# Mutating a minibinder against a DUF5615 protein

The target is a DUF5615 domain-containing protein from Gemmatimonadota.

Target sequence: MIQFLIDEDVTPKLAVVAAERGYTAYAVQYLNQKGAPDFVLRRRMLDENLTLVTGNWKDFRPMLAREGIHPGAISLPDVPRADQIRLFQTAVDYIEGSDPPLDMINTVLVLNEQGEVTQLTIP

Starting binder: MSARMRRKLERLRRIARRILEAAARRRGRPRGRPSREDIEAIINMALAYLFDDDDDDDDSEEVLEEFMRLLQ

A model of the two together, with the target as the first chain:
Amino acid sequence: MIQFLIDEDVTPKLAVVAAERGYTAYAVQYLNQKGAPDFVLRRRMLDENLTLVTGNWKDFRPMLAREGIHPGAISLPDVPRADQIRLFQTAVDYIEGSDPPLDMINTVLVLNEQGEVTQLTIP
Amino acid sequence: MSARMRRKLERLRRIARRILEAAARRRGRPRGRPSREDIEAIINMALAYLFDDDDDDDDSEEVLEEFMRLLQ
């Protein structure tokens, strides 16, 4: 079962949306790790198998490429929060609509403003 | 407690139940007491719901306190 980690550059409301969709999620903004080095966030992501939701997955690409197995990421474009919510729901629909449904392992979903999903395998 | 505050509290309780249901599915059984991790997730969600963004909301601390009381 996927669990999400909501990065600080997207709305923490995505954690509420995820929970309403039946997924546990954590907004980084409200963890006792604010201002912590990226290493601490990356450690928690990997240790707890949390799929990252971020505004720019490329900030994490070196870490993702270095890990043999990682819980993946969803990358949202730079858009207002209402659109971030809509696009996150599109990403979840994409995950659930795949056959079999995606487990996000070593997977990055990149969404554009139009709701088109690009699926990447990293490394 | 105002009607607005009561509606927020009701919504938080519904979302908390969905978090617990998700945890039960991950564990493969419908089990009872929330774990420490479940409680952390519920509190994190409640903070995201009550305090983030543009809403000027004087009620949020009071709703959070009541919600935390009910979690015990």
């Amino acid at each position: 079962m996927i669990q999400f980690l909501i990065d600080e550059d997207v709305t923490p409301k995505l954690a509420v949306v995820a929970a309403e969709r039946g997924y546990t999620a954590y907004a980084v903004q409200y963890l006792n790790q604010k201002g912590a080095p990226d290493f601490v966030l990356r450690r928690r992501m990997l240790d707890e198998n949390l799929t990252l939701v971020t505004g720019n997955w490329k900030d994490f690409r070196p870490m993702l490429a270095r890990e043999g197995i990682h819980p993946g990421a969803i990358s949202l474009p730079d858009v207002p929060r209402a659109d971030q919510i809509r696009l996150f729901q599109t990403a979840v629909d994409y995950i659930e609509g795949s056959d079999p449904p995606l487990d996000m392992i070593n997977t990055v979903l990149v969404l554009n403003e139009q709701g088109e999903v690009t699926q990447l395998t990293i490394p | 407690m105002s009607a607005r505050m009561r509606r927020k509290l009701e919504r938080l309780r519904r979302i908390a139940r969905r978090i617990l249901e998700a945890a039960a599915r991950r564990r493969g059984r419908p089990r009872g007491r929330p774990s420490r991790e479940d409680i952390e997730a519920i509190i994190n969600m409640a903070l995201a719901y009550l305090f983030d963004d543009d809403d000027d909301d004087d009620d949020s601390e009071e709703v959070l306190e009541e919600f935390m009381r009910l979690l015990q």

Every structure and binding effect here comes from computation, not measurement.

## Trial 1: glycine in place of Arg11, leucine in place of Arg18

Both arginines sit on the binder's first helix and meet the target's Glu20. Arg11 forms a salt bridge with it, while Arg18 rests against it and hydrogen-bonds to its backbone.

With these mutations, predicted binding drops sharply. Gly11 makes no lasting contact, Leu18 only grazes the target, and the binder's Ile15, Ile19 and Ala48 lose contacts too. The helix probably loosens its hold around Glu20, though neither mutation can be blamed alone. The starting binder remains the working design.

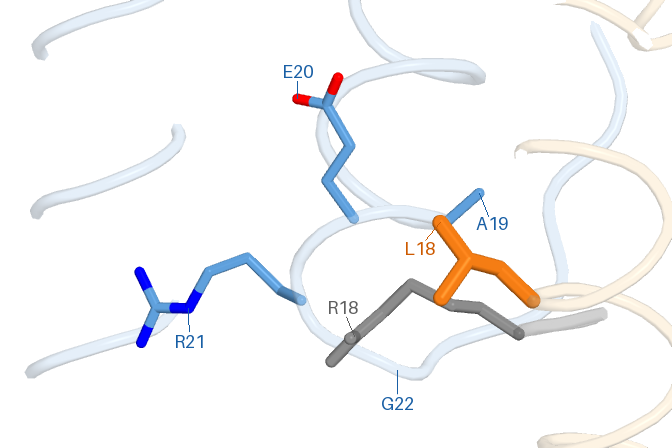
Leucine (orange) in place of Arg18 (gray), with target residues Ala19, Glu20, Arg21 and Gly22 in blue. These views use one predicted model apiece and draw its polar contacts as dashes; the text counts only contacts that most of the models share.

## Trial 2: leucine in place of Ile39

Ile39, on the binder's second helix, has no consistent contact with the target.

Compared with the working design, this variant is predicted to bind about equally well. Leucine makes no lasting contact either, so trading these similar hydrophobic side chains likely matters little. Ile39 stays.

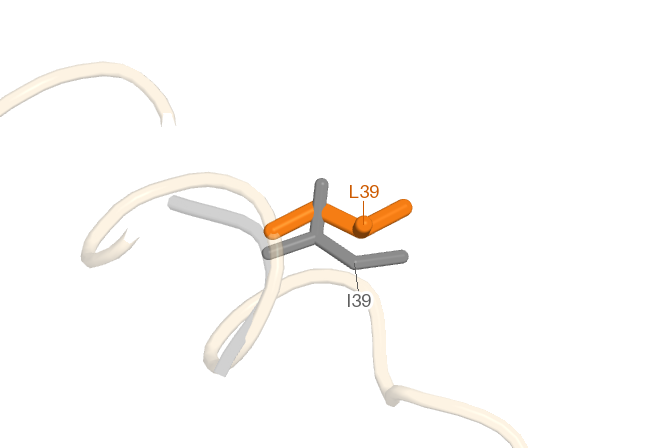
Leucine in place of Ile39, with no target residue near enough to show.

## Trial 3: tyrosine in place of Arg18, leucine in place of Asn44

The binder's Arg18 holds target Glu20. Asn44, on the second helix, lies against the target's Tyr26 and Ala27 and hydrogen-bonds to the backbone of Ala27 and Tyr30.

The binder bearing both mutations is expected to engage the target far less tightly than the working design. It cannot be placed reliably, so its contacts are unknown. Leucine's side chain cannot make asparagine's hydrogen bonds, a plausible cost, but losing the arginine may matter too.

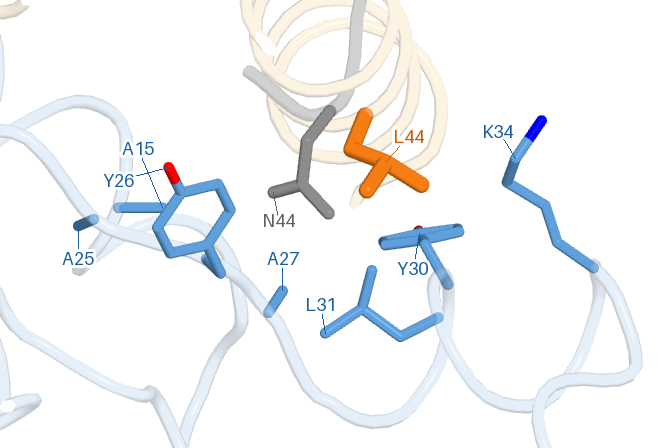
Leucine in place of Asn44, near the target's Tyr26, Ala27 and Tyr30.

## Trial 4: leucine in place of Arg26

Arg26, on the binder's first helix, leans on the target's Met1 and Gln3 and hydrogen-bonds to Thr24.

Computed affinity worsens greatly. Leucine keeps only the contact with Met1. A hydrophobic side chain can suit methionine, but the polar Gln3 and Thr24 appear to call for arginine's reach and hydrogen-bonding tip.

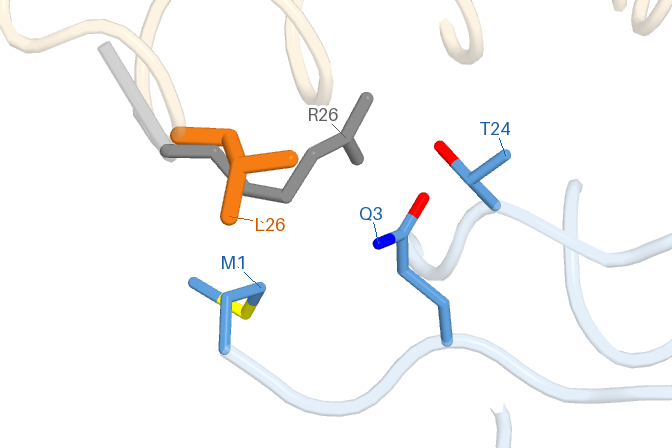
Leucine in place of Arg26, beside the target's Met1, Gln3 and Thr24.

## Trial 5: proline in place of Arg11, isoleucine in place of Leu47

The binder's Arg11 pairs with target Glu20, and Leu47, on the second helix, rests on target Tyr30.

The binder is now predicted to bind much less readily, and no dependable bound structure emerges. Proline disrupts helices, and isoleucine, which branches close to the backbone, suits them less than leucine does. Either could contribute.

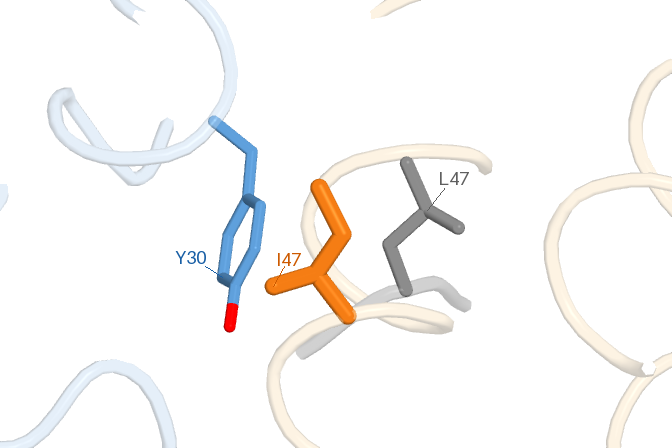
Isoleucine in place of Leu47, next to the target's Tyr30.

## Trial 6: serine in place of Ala22, tryptophan in place of Glu40

Ala22, on the binder's first helix, just brushes the target's Gly22 and Thr24. Glu40, on the second, lies against target Tyr26 and forms a salt bridge with target Arg44.

Carrying both mutations, the binder has far worse modelled binding than the working design. Serine's contacts remain faint, while tryptophan loses the salt bridge and only skims Tyr26. Hydrogen bonds to the target's Gly22 and Lys13 also disappear. The lost charge pair is a likely cause, although it is not tested separately.

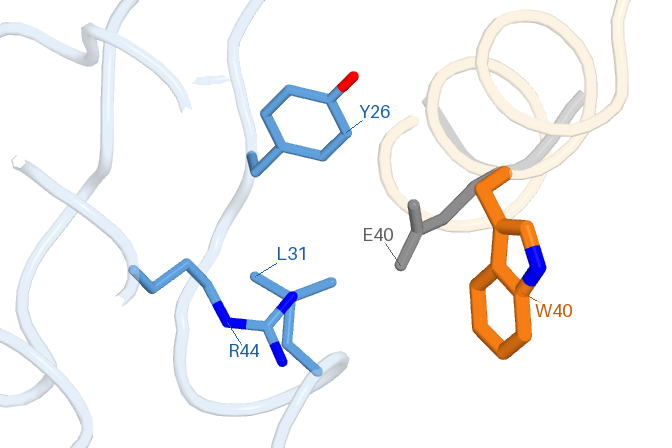
Tryptophan in place of Glu40, with the target's Tyr26, Leu31 and Arg44.

## Trial 7: histidine in place of Arg11, tryptophan in place of Ala48

The binder's Arg11 bridges to target Glu20. Ala48, on the second helix, nestles against the target's Pro12 and Tyr30, and its backbone hydrogen-bonds to target Lys13.

Predicted binding goes down steeply. The variant's position on the target is uncertain, so contacts offer no explanation. Tryptophan may be too large for a space that holds a methyl group, though histidine's share is unknown.

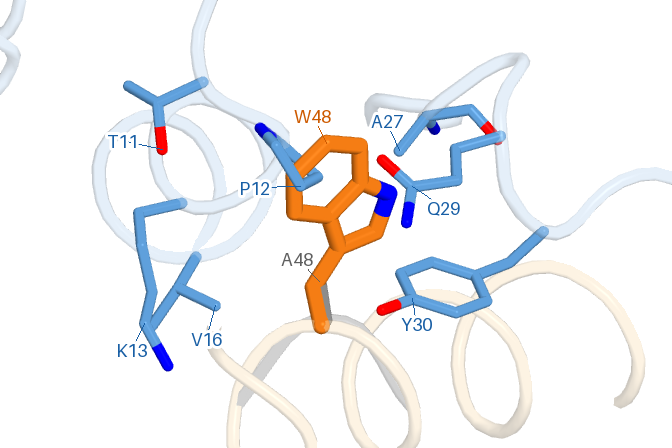
Tryptophan in place of Ala48, overlaid on the earlier design's pose, near the target's Pro12, Lys13 and Tyr30.

## Trial 8: phenylalanine in place of Ala48

Here the binder's Ala48, which touches the target's Pro12, Lys13 and Tyr30, changes alone.

Against the working design, the variant is predicted to bind far worse, again without a trustworthy bound arrangement. An aromatic ring at this position is enough to do the damage, probably by keeping the helix from approaching the target closely.

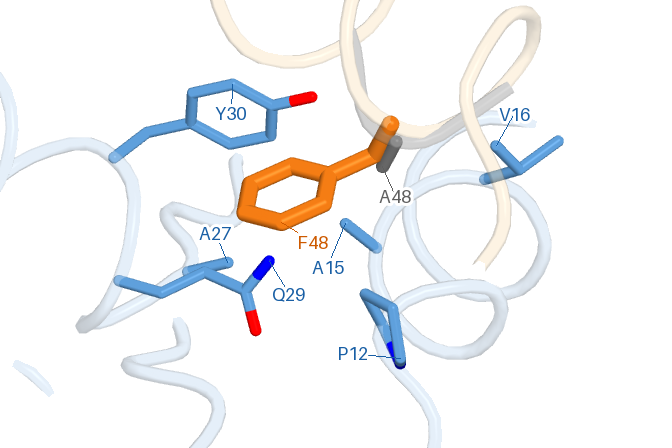
Phenylalanine in place of Ala48, among the target's Pro12, Val16 and Tyr30.

## Trial 9: tyrosine in place of Ala41

Ala41 shares a face of the binder's second helix with Ala48 and sits against target Tyr26.

The binder bearing tyrosine is modelled as engaging the target much less tightly than the working design. How it would dock is unclear, but this alanine also seems to occupy a snug spot with no room for a ring.

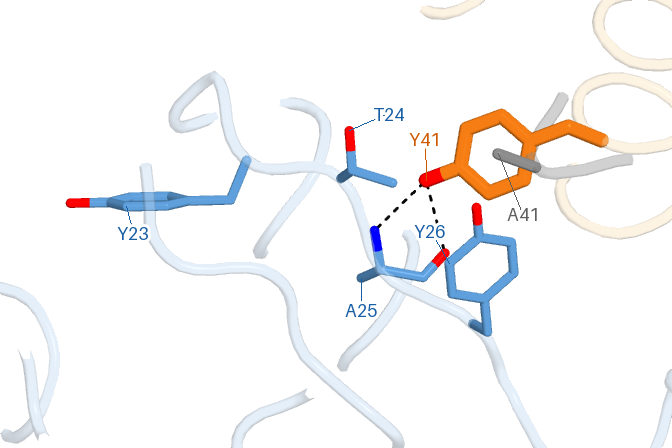
Tyrosine in place of Ala41, alongside target residues Tyr23 through Tyr26.

## Trial 10: glycine in place of Asp53

Asp53, in the binder's acidic loop, lies against target Arg81 and forms a salt bridge with it.

Predicted affinity is essentially maintained. Glycine hardly reaches Arg81, but the binder's neighbouring Asp52 also pairs with that arginine and may cover the loss. The working design keeps Asp53.

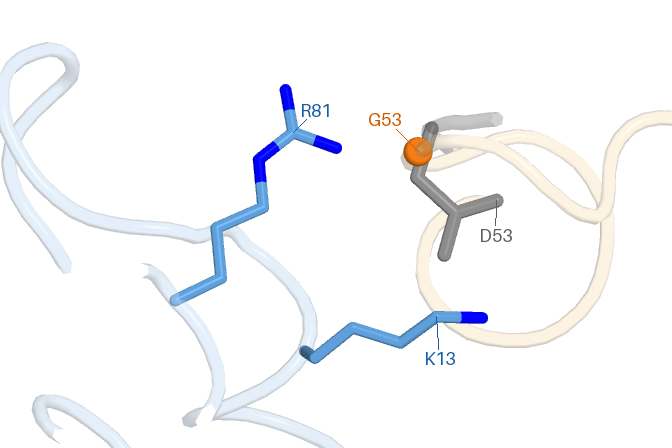
Glycine in place of Asp53, with the target's Lys13 and Arg81.

## Trial 11: phenylalanine in place of Asn44, leucine in place of Tyr49

The binder's Asn44 hydrogen-bonds to the target backbone at Ala27 and Tyr30. Further along the same helix, Tyr49 covers target Val16 and makes a backbone hydrogen bond to target Lys13.

With this pair, the binder is expected to bind far less readily, and its placement is unresolved. Phenylalanine adds bulk while removing a polar group, and leucine may cover Val16 less well, but the effects cannot be separated.

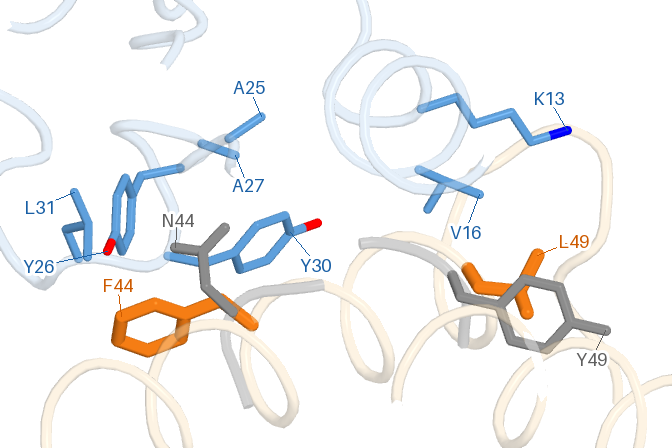
Phenylalanine in place of Asn44 and leucine in place of Tyr49, near the target's Lys13, Val16, Ala27 and Tyr30.

## Trial 12: glutamate in place of Arg11, glutamine in place of Leu47

The binder's Arg11 forms its salt bridge with target Glu20, while Leu47 presses on target Tyr30.

Carrying these mutations, the binder is predicted to bind better, and it becomes the working design. Glu11 puts a negative charge near Glu20, which would normally be unfavourable, but the binder's Arg14 takes over the salt bridge. Gln47 still rests on Tyr30, now joined by the binder's Phe51. The gain may come from these newly engaged neighbours, and neither mutation can claim it alone.

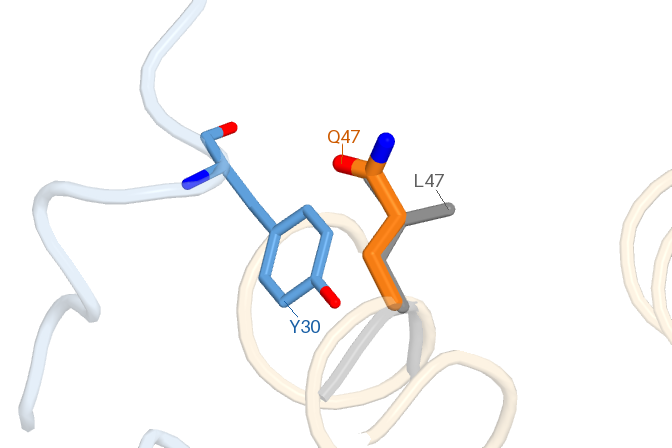
Glutamine in place of Leu47, beside the target's Tyr30.

## Trial 13: glycine in place of Asp52

In the new working design, the loop residue Asp52 touches target Lys13 and forms a salt bridge with target Arg81.

With glycine here, predicted binding goes up, and the mutation joins Glu11 and Gln47 in the working design. Gly52 makes only glancing contacts, and the binder's Phe51 lets go of target Tyr30. However, the binder's Asp53 gains a hydrogen bond to target Thr11 and settles against Arg81. Glycine's flexibility may let the loop position that aspartate better.

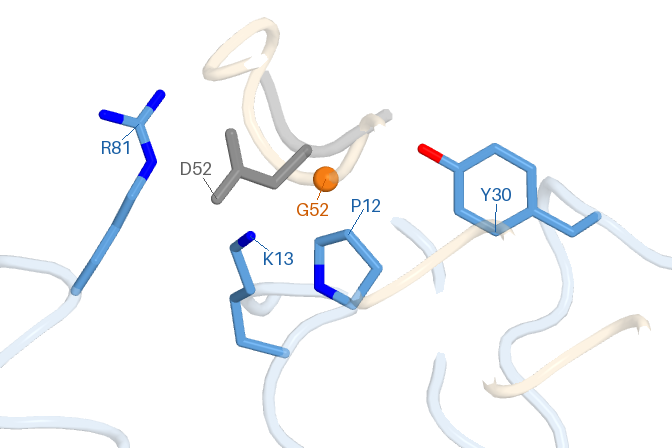
Glycine in place of Asp52, with the target's Pro12, Lys13, Tyr30 and Arg81.

## Trial 14: valine in place of Arg26, tyrosine in place of Asn44

The binder's Arg26 contacts the target's Met1, Gln3 and Thr24. Its Asn44 touches target Tyr26 and hydrogen-bonds to the backbone of target Ala27.

Relative to the working design, computed binding is far worse, with no reliable structure to inspect. Both mutations replace side chains that hydrogen-bond to the target, and the earlier leucine result suggests that losing Arg26 could be costly by itself.

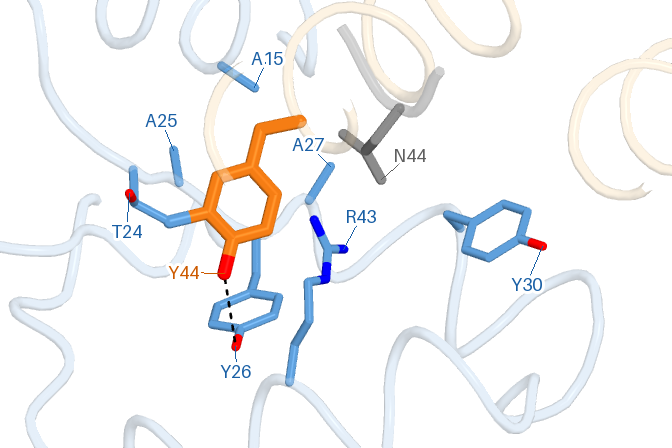
Tyrosine in place of Asn44, near the target's Tyr26, Ala27 and Tyr30.

## Trial 15: arginine in place of Glu37

Glu37, early in the binder's second helix, only brushes target Tyr26.

The binder bearing arginine is predicted to engage the target about as tightly as the working design. Arg37 adds a hydrogen bond to Tyr26 and a salt bridge with target Glu48. The cost of shedding water and immobilizing a long side chain may cancel their benefit. The mutation is not kept.

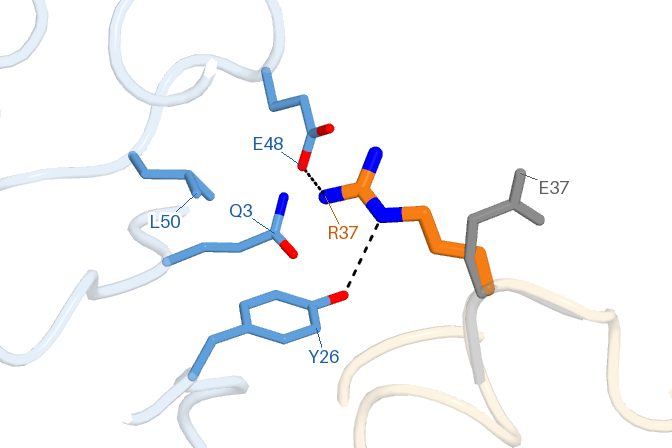
Arginine in place of Glu37, with the target's Gln3, Tyr26, Glu48 and Leu50.

## Trial 16: tyrosine in place of Met45

Met45, on the binder's second helix, makes hydrophobic contact with target Val16.

Modelled affinity worsens considerably. Tyrosine touches both Val16 and Ala19 of the target, but the binder's first helix pays: Arg14 and Ile15 lose target Glu20, and Ile19 loses target Ala19. The rigid ring probably crowds that helix away, where flexible methionine fits.

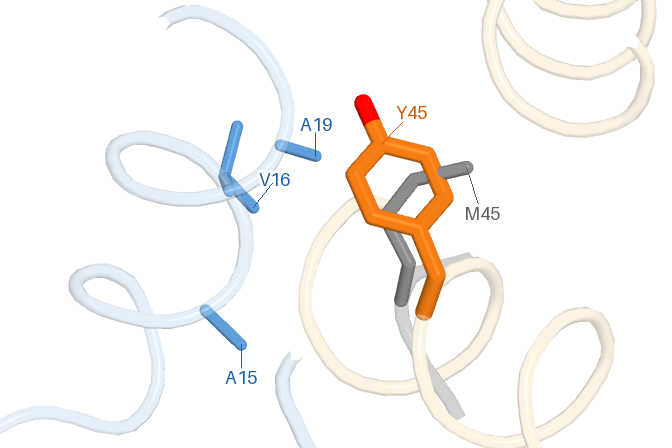
Tyrosine in place of Met45, near the target's Ala15, Val16 and Ala19.

## The final design and what the target wants

The best design has glutamate in place of Arg11, glutamine in place of Leu47 and glycine in place of Asp52. It is predicted to bind far better than the starting binder, with a confidently modelled interface.

Final binder: MSARMRRKLEELRRIARRILEAAARRRGRPRGRPSREDIEAIINMAQAYLFGDDDDDDDSEEVLEEFMRLLQ

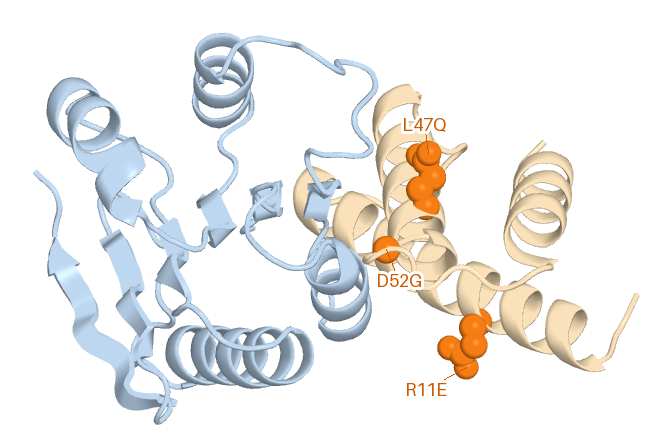
The final complex, with the target in pale blue, the binder in pale orange and the mutated side chains as orange spheres.

The predictions favor a close-fitting second helix. That means small residues at binder positions 41 and 48, flexible methionine at 45, and Tyr49 beside it on target Val16. They also support keeping acidic Glu40 opposite target Arg44 and compact, polar Asn44 against the target backbone, though these two and Tyr49 change only in paired mutations. Leucine or glutamine at 47 can rest on target Tyr30.

On the first helix, the favored design keeps the long, polar Arg26, uses Arg18 and Arg25 to hydrogen-bond to the target backbone, and packs Ile15 and Ile19 against the surface. Arg14 supplies a positive partner for target Glu20. In the loop, the predictions prefer glycine at 52 beside an aspartate that reaches the target's Thr11 and Arg81.

They disfavor aromatic rings at binder positions 41, 45 and 48, and hydrophobic replacements for the helices' polar anchors. An added contact does not guarantee better predicted binding, so judge each mutation by what its neighbours gain or lose as well.